# Swapping side chains on a nanobody against a Blautia Hpt domain

Our target was an Hpt domain-containing protein from Blautia: MNLAECYGEMGADYQGTMQRLCSEKLIERIVLKFLEDPSFGQLQEGLEMHNHQQAFQAAHTLKGISQNLGFTKLGEASAELTDSLRKALDSTAYVQFEQVKSEYTTAIRTIEKYREGK

Our starting binder was a 114-residue nanobody: QVQLVESGGGLVQAGGSLRLSCAASGSFSPNGIIGWYRQAPGKQRELVAAIFGHLLEIYADSVKGRFTLSRDNAKNTVYLQMNSLKPEDTAVYYCNVNANGIYWGQGTQVTVSS

Modelled complex:
Amino acid sequence: MNLAECYGEMGADYQGTMQRLCSEKLIERIVLKFLEDPSFGQLQEGLEMHNHQQAFQAAHTLKGISQNLGFTKLGEASAELTDSLRKALDSTAYVQFEQVKSEYTTAIRTIEKYREGK
Amino acid sequence: QVQLVESGGGLVQAGGSLRLSCAASGSFSPNGIIGWYRQAPGKQRELVAAIFGHLLEIYADSVKGRFTLSRDNAKNTVYLQMNSLKPEDTAVYYCNVNANGIYWGQGTQVTVSS
């Protein structure tokens, strides 16, 4: 599986990301580094501990990273959660977190599959 | 929204050093991708070095070990320290920010004489 196919499997925007970053080698290195990003874990922990500030900061970070990488689905889910958390930590945020978790899990699994098949 | 101003370019002998600066008129997203690209006459713009948030510094193979990125968040400024310069490094150097938009500086000329 090549990098474009990895993006396709995730429903991510490879063409737009290539236009912005102008280097497939750069995109590959950032995508693999995403596997080490702590933001999702910090978000999950923040929500579990009812730590509003930690949850908001982590969601905001995950949103930004996802948008820069062209991870459209994860970026949109993270943006929605970030907007809710800007206002309050309530049941809406916990429901929205499930979509973030689903998109994050898909992204990680797909990137790991890409890395293993290289 | 955000203006980028490059500085620090100039004429230098081979083996010399220059430090490029990219100052922003506003705050960068901490999760943005900030990079230096260069373009020699008649060639396509190429990546020199980039920072992705706090996760990664990336360098083109041709500049590894010679160029170093750094960031001063208090000044909203990114630096490119260029050591052991070669004539092949001669180009216009552009600062680029990918965050809540795509922003380019106007470029700064670096000329390395033999």

The site was mostly helical. It offered a hydrophobic patch of Leu21, Leu26, Ile30 and Ile65, alongside the polar Asn68 and the charged Arg20, Lys25, Arg29, Lys33 and Asp37. Numbering ran sequentially along each chain, without an antibody scheme.

Every structure and binding outcome here was computed, and none was measured. A script made each candidate by swapping residues in the best binder so far, which I'll call the baseline.

## 1. Leucine 55 to arginine

Under leucine 55 to arginine, in CDR2, predicted affinity held steady, and the baseline stayed. The leucine had rested against the target's Asp37. The arginine lay against Pro38 instead, without the salt bridge to Asp37 you might have expected.

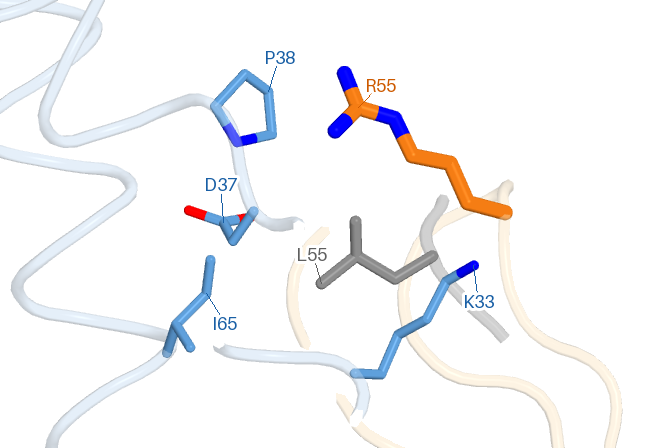
Leucine 55 (gray) to arginine (orange), with the target's Lys33, Asp37, Pro38 and Ile65 in blue. These views use one predicted model apiece and draw its polar contacts as dashes; the discussion ignores those that don't recur across predictions.

## 2. Isoleucine 58 to proline

Isoleucine 58 to proline, also in CDR2, was evaluated, and the computed call was strongly unfavorable. The isoleucine had touched the target's Leu26 and Arg29; with proline, no reliable binding arrangement emerged. Proline's rigid ring and missing amide hydrogen may have disrupted the backbone.

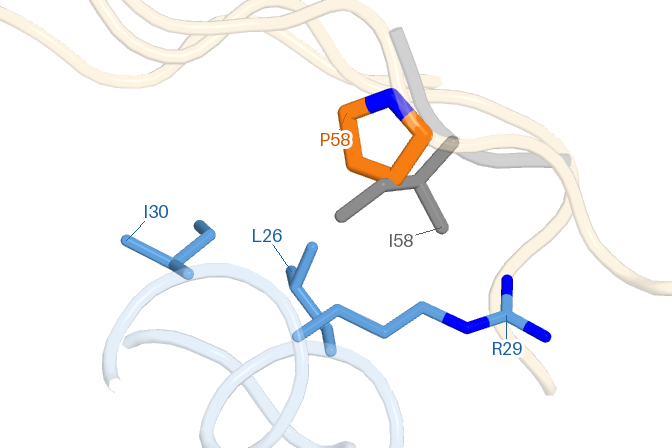
Isoleucine 58 to proline, beside the target's Leu26, Arg29 and Ile30.

## 3. Isoleucine 58 to phenylalanine

Isoleucine 58 to phenylalanine was expected to raise affinity, and this became the baseline. The ring kept the target's Leu26 and Arg29 and also reached Lys25. Lysine and arginine carry their charges on long hydrocarbon stems, which probably suited a broad aromatic face.

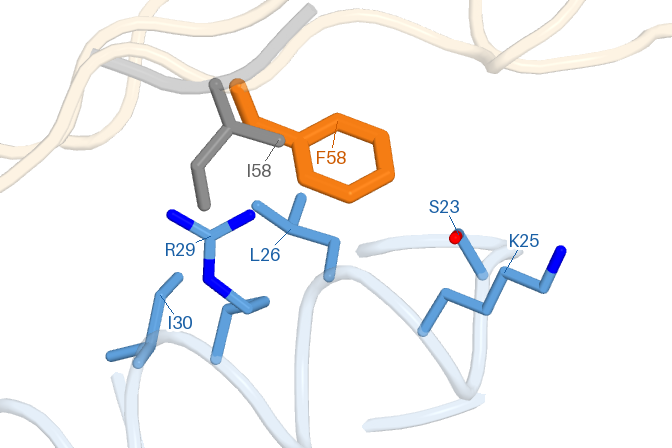
Isoleucine 58 to phenylalanine, with the target's Lys25, Leu26 and Arg29.

## 4. Swaps at 31, 58 and 98

After asparagine 31 to serine, phenylalanine 58 to tyrosine and asparagine 98 to glutamine, the modelled binder held on more tightly. All three were carried forward.

In CDR1, position 31 traded the target's Thr61 for Gly64 and kept its backbone hydrogen bond to Asn68. Position 58 kept its partners. In CDR3, the glutamine left the target's Leu21 but preserved a hydrogen bond to Arg20's backbone. It added packing and hydrogen bonding with that arginine's side chain, plus a backbone hydrogen bond to Asn68. Its longer reach may have helped, but no swap could be credited alone.

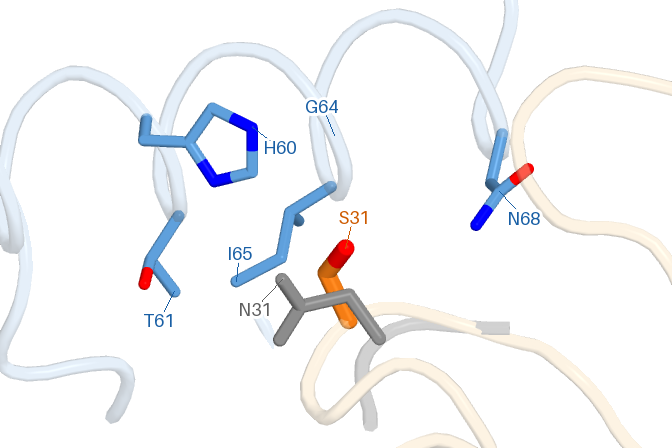
Asparagine 31 to serine, near the target's Thr61, Gly64 and Asn68.

## 5. Leucine 56 to phenylalanine

When leucine 56 to phenylalanine was applied in CDR2, predicted binding went down. The ring kept the target's Arg29, Ile30 and Lys33 and added Leu26, but the binder's Leu55 lost the target's Asp37. Perhaps the extra bulk displaced its neighbor.

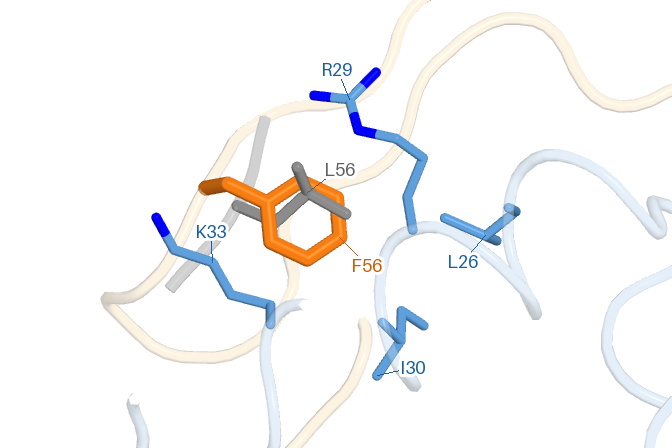
Leucine 56 to phenylalanine, among the target's Leu26, Arg29, Ile30 and Lys33.

## 6. Swaps at 32, 33 and 55

With glycine 32 to leucine, isoleucine 33 to valine and leucine 55 to glycine, the modelled binder appeared to bind far less tightly. It could not be placed reliably. In CDR1, Gly32 had grazed the target's Asn68, and Ile33 had met its Leu21 and Asn68; in CDR2, Leu55 had met its Asp37. Either crowding or lost packing could have contributed.

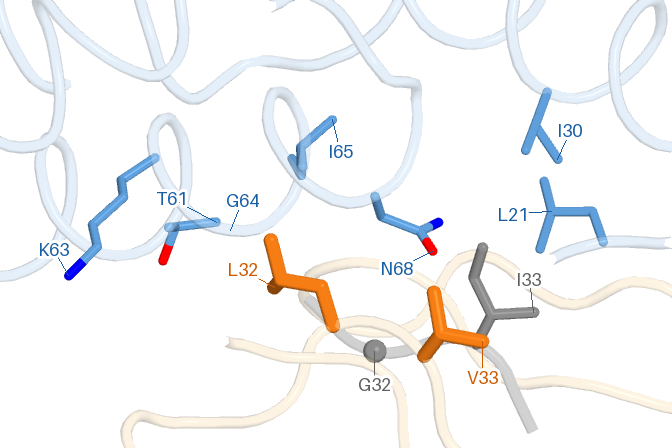
Isoleucine 33 to valine and glycine 32 to leucine, near the target's Leu21, Ile30 and Asn68.

## 7. Phenylalanine 52 to leucine

Under phenylalanine 52 to leucine, computed affinity stayed about level, and the baseline kept phenylalanine. This CDR2 ring had covered the target's Ile30 and Ile65. Leucine reached only Ile30, which suggested that a smaller hydrophobic group could suffice.

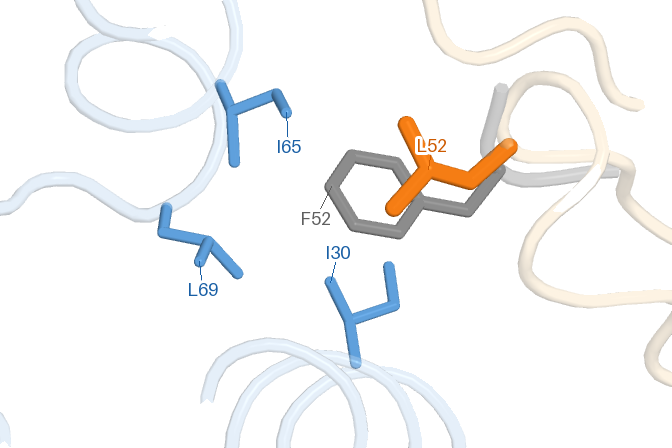
Phenylalanine 52 to leucine, facing the target's Ile30, Ile65 and Leu69.

## 8. Leucine 56 to tyrosine

For leucine 56 to tyrosine, the predicted effect on binding was strongly unfavorable. Like phenylalanine, tyrosine added the target's Leu26 to the existing contacts. This time, the binder's framework Tyr37 lost its packing against the target's Leu21 and Cys22. A ring here again seemed to cost contacts elsewhere.

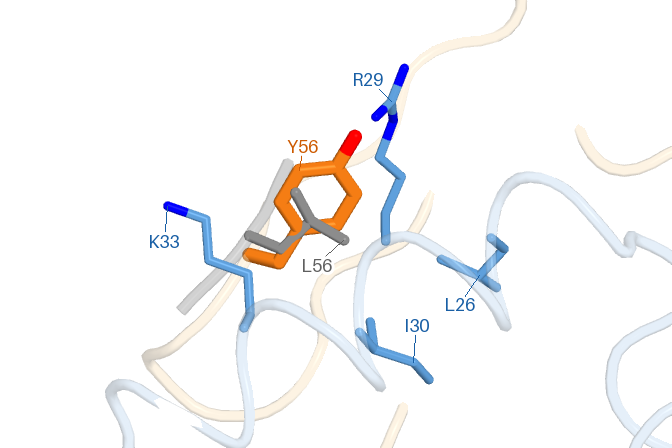
Leucine 56 to tyrosine, among the target's Leu26, Arg29, Ile30 and Lys33.

## 9. Swaps at 33, 55 and 56

Isoleucine 33 to tyrosine, leucine 55 to phenylalanine and leucine 56 to isoleucine were together expected to lower affinity. Position 33 exchanged the target's Asn68 for Leu26, position 55 exchanged Asp37 for Lys33, and position 56 kept its partners. The binder's Phe52 gained the target's Asn68, and its Tyr58 hydrogen-bonded to the target's Ser23. These contacts singled out no cause.

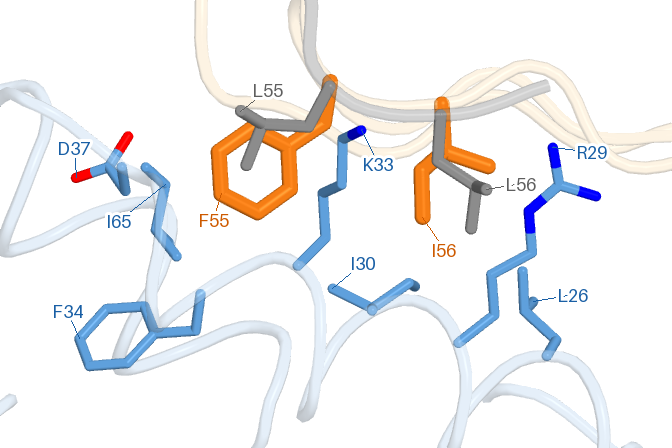
Leucine 56 to isoleucine and leucine 55 to phenylalanine, with the target's Arg29, Ile30, Lys33 and Asp37.

## 10. Swaps at 31, 33 and 55

After serine 31 to asparagine, isoleucine 33 to glycine and leucine 55 to asparagine, the binder's predicted grip was far looser. No trustworthy complex emerged. Removing the side chain that met the target's Leu21 and Asn68 was a plausible cause, though glycine 33 was never tried alone.

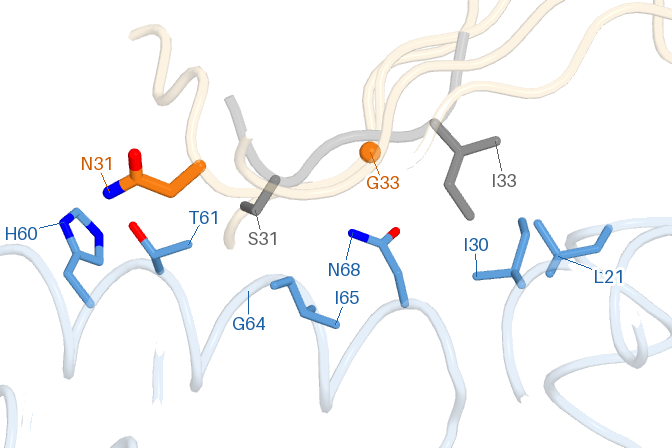
Serine 31 to asparagine and isoleucine 33 to glycine, near the target's Leu21, Gly64 and Asn68.

## 11. Alanine 99 to leucine

When alanine 99 to leucine was applied in CDR3, computed binding fell. Both side chains merely brushed the target's Asn68, so the contacts left the drop unexplained.

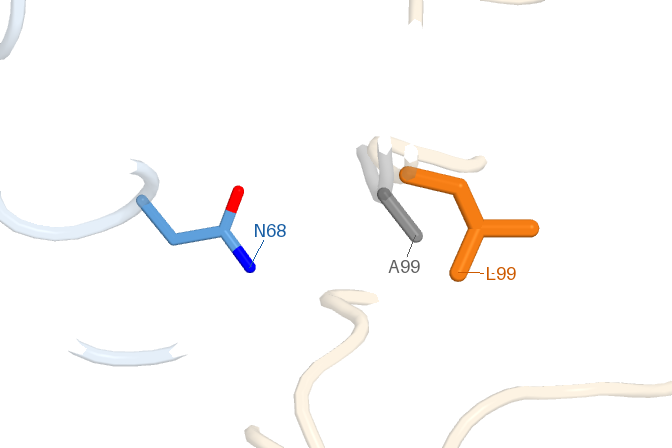
Alanine 99 to leucine, beside the target's Asn68.

## 12. Isoleucine 102 to phenylalanine

With isoleucine 102 to phenylalanine, in CDR3, the modelled binder appeared to bind less tightly. Both residues leaned on the target's Arg20. However, the binder's Gln98 lost its hydrogen bond to that arginine's backbone, and its Tyr58 lost the target's Lys25. The ring may have shifted how the binder sat.

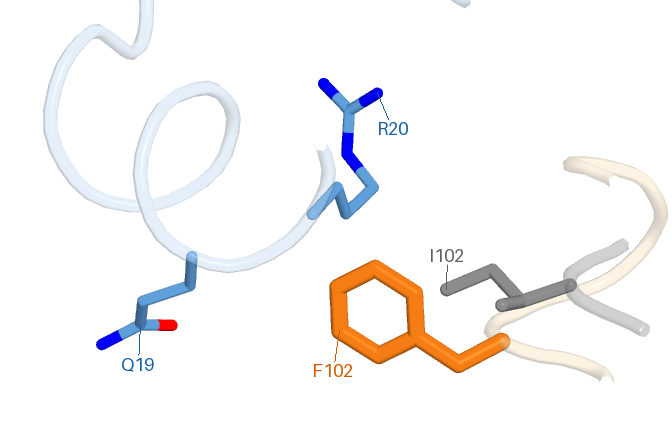
Isoleucine 102 to phenylalanine, beside the target's Gln19 and Arg20.

## 13. Tyrosine 58 to leucine

Under tyrosine 58 to leucine, predicted affinity dropped sharply. Leucine retained the target's Leu26 and Arg29 but missed Lys25, just as the original isoleucine had. That strengthened the case for an aromatic ring spanning this stretch.

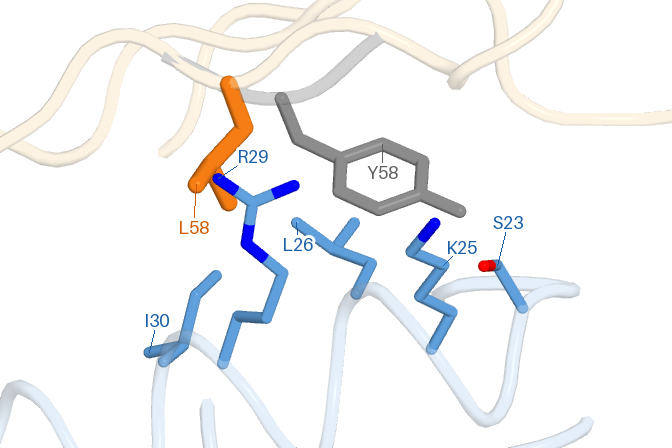
Tyrosine 58 to leucine, with the target's Lys25, Leu26 and Arg29.

## 14. Histidine 54 to tyrosine

Histidine 54 to tyrosine, in CDR2, was evaluated, and the computed call was neutral, so histidine stayed. It had only skimmed the target's Pro38, and tyrosine found no consistent partner. The binder's Leu56 lost the target's Lys33, apparently at little cost.

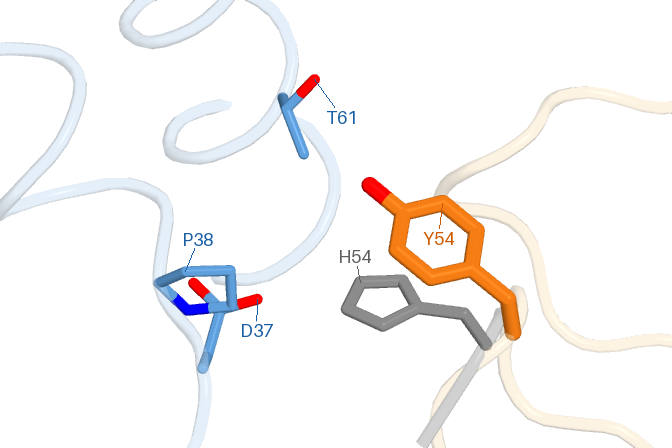
Histidine 54 to tyrosine, near the target's Asp37, Pro38 and Thr61.

## 15. Phenylalanine 52 to serine

Phenylalanine 52 to serine was expected to lower affinity. Serine gave up the target's Ile30 and Ile65, and neighboring contacts shifted. The binder's His54 reached the target's Ile65 and hydrogen-bonded to Asp37, while the binder's Glu57 gained a backbone hydrogen bond to the target's Arg29. Binder positions 55 and 56 lost the target's Asp37 and Lys33, respectively. New polar bonds seemingly could not replace the hydrophobic cover that even leucine had partly supplied.

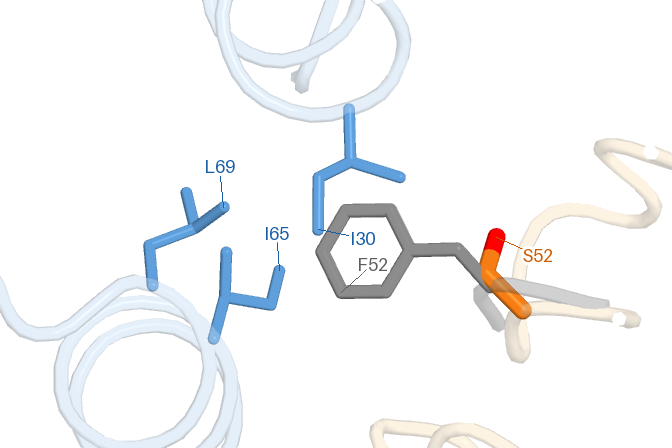
Phenylalanine 52 to serine, facing the target's Ile30, Ile65 and Leu69.

## 16. Glycine 32 to alanine

After glycine 32 to alanine, the binder was predicted to hold on far more tightly, and this became the baseline. Alanine, like glycine, scarcely met the target's Asn68, but the binder's neighboring Ile33 now reached the target's Ile30. A methyl group restricts backbone motion with little bulk, so it may have settled CDR1 into a better shape. The larger leucine had been tried here only alongside other swaps.

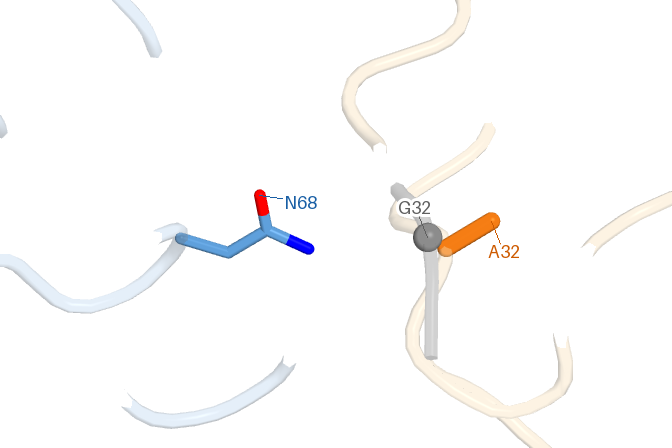
Glycine 32 to alanine, beside the target's Asn68.

## 17. Isoleucine 33 to tyrosine

When isoleucine 33 to tyrosine was applied alone, predicted binding went down. Tyrosine kept the target's Leu21 but traded Ile30 and Asn68 for Leu26. Binder positions 31, 50 and 55 lost the target's Ile65, Leu26 and Lys33, respectively, while positions 52, 54 and 55 gained Asn68, Asp37 and Ile65. The ring probably fitted this patch less well than the branched isoleucine.

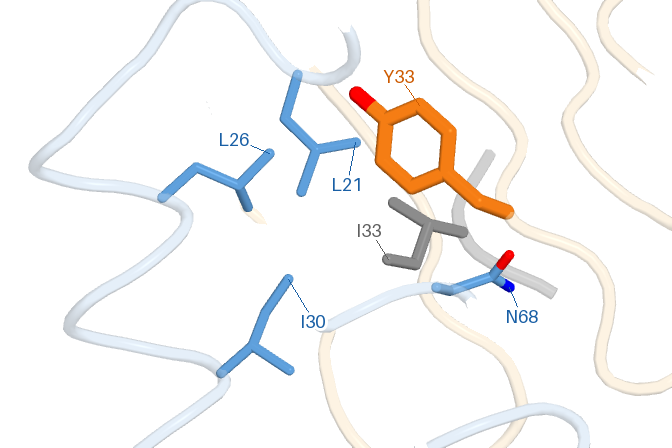
Isoleucine 33 to tyrosine, among the target's Leu21, Leu26, Ile30 and Asn68.

## What this target wanted

The best design was candidate 16, which carried Ser31, Ala32, Tyr58 and Gln98. Its interface was modelled confidently, and its predicted binding was far better than the starting binder's.

Its sequence was: QVQLVESGGGLVQAGGSLRLSCAASGSFSPSAIIGWYRQAPGKQRELVAAIFGHLLEYYADSVKGRFTLSRDNAKNTVYLQMNSLKPEDTAVYYCNVQANGIYWGQGTQVTVSS

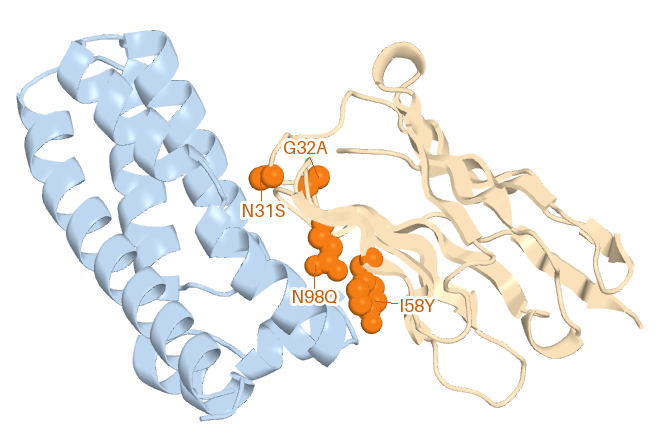
The final complex, with the target pale blue, the binder pale orange and side chains that differed from the start as orange spheres.

So what should you take away? The predictions favored a fitted hydrophobic center. That meant the binder's branched Ile33 against the target's Leu21 and Ile30, phenylalanine or leucine at 52 over Ile30, and leucine at 56 along Arg29, Ile30 and Lys33. They also favored an aromatic ring at 58, across the target's Lys25, Leu26 and Arg29, and alanine at 32, probably for loop shape.

Polar contacts completed the favored interface. The binder's Ser31 and Gln98, which arrived together, hydrogen-bonded to the target's Asn68, and the glutamine also to Arg20. Two untested framework residues took part: Tyr37 bonded to the backbone of the target's Leu21, and Asp61 formed a salt bridge with the target's Lys25.

The predictions tolerated the single swaps at binder positions 54 and 55. They disfavored aromatic rings at 33, 56 and 102, serine at 52, leucine at 99, and proline or leucine at 58.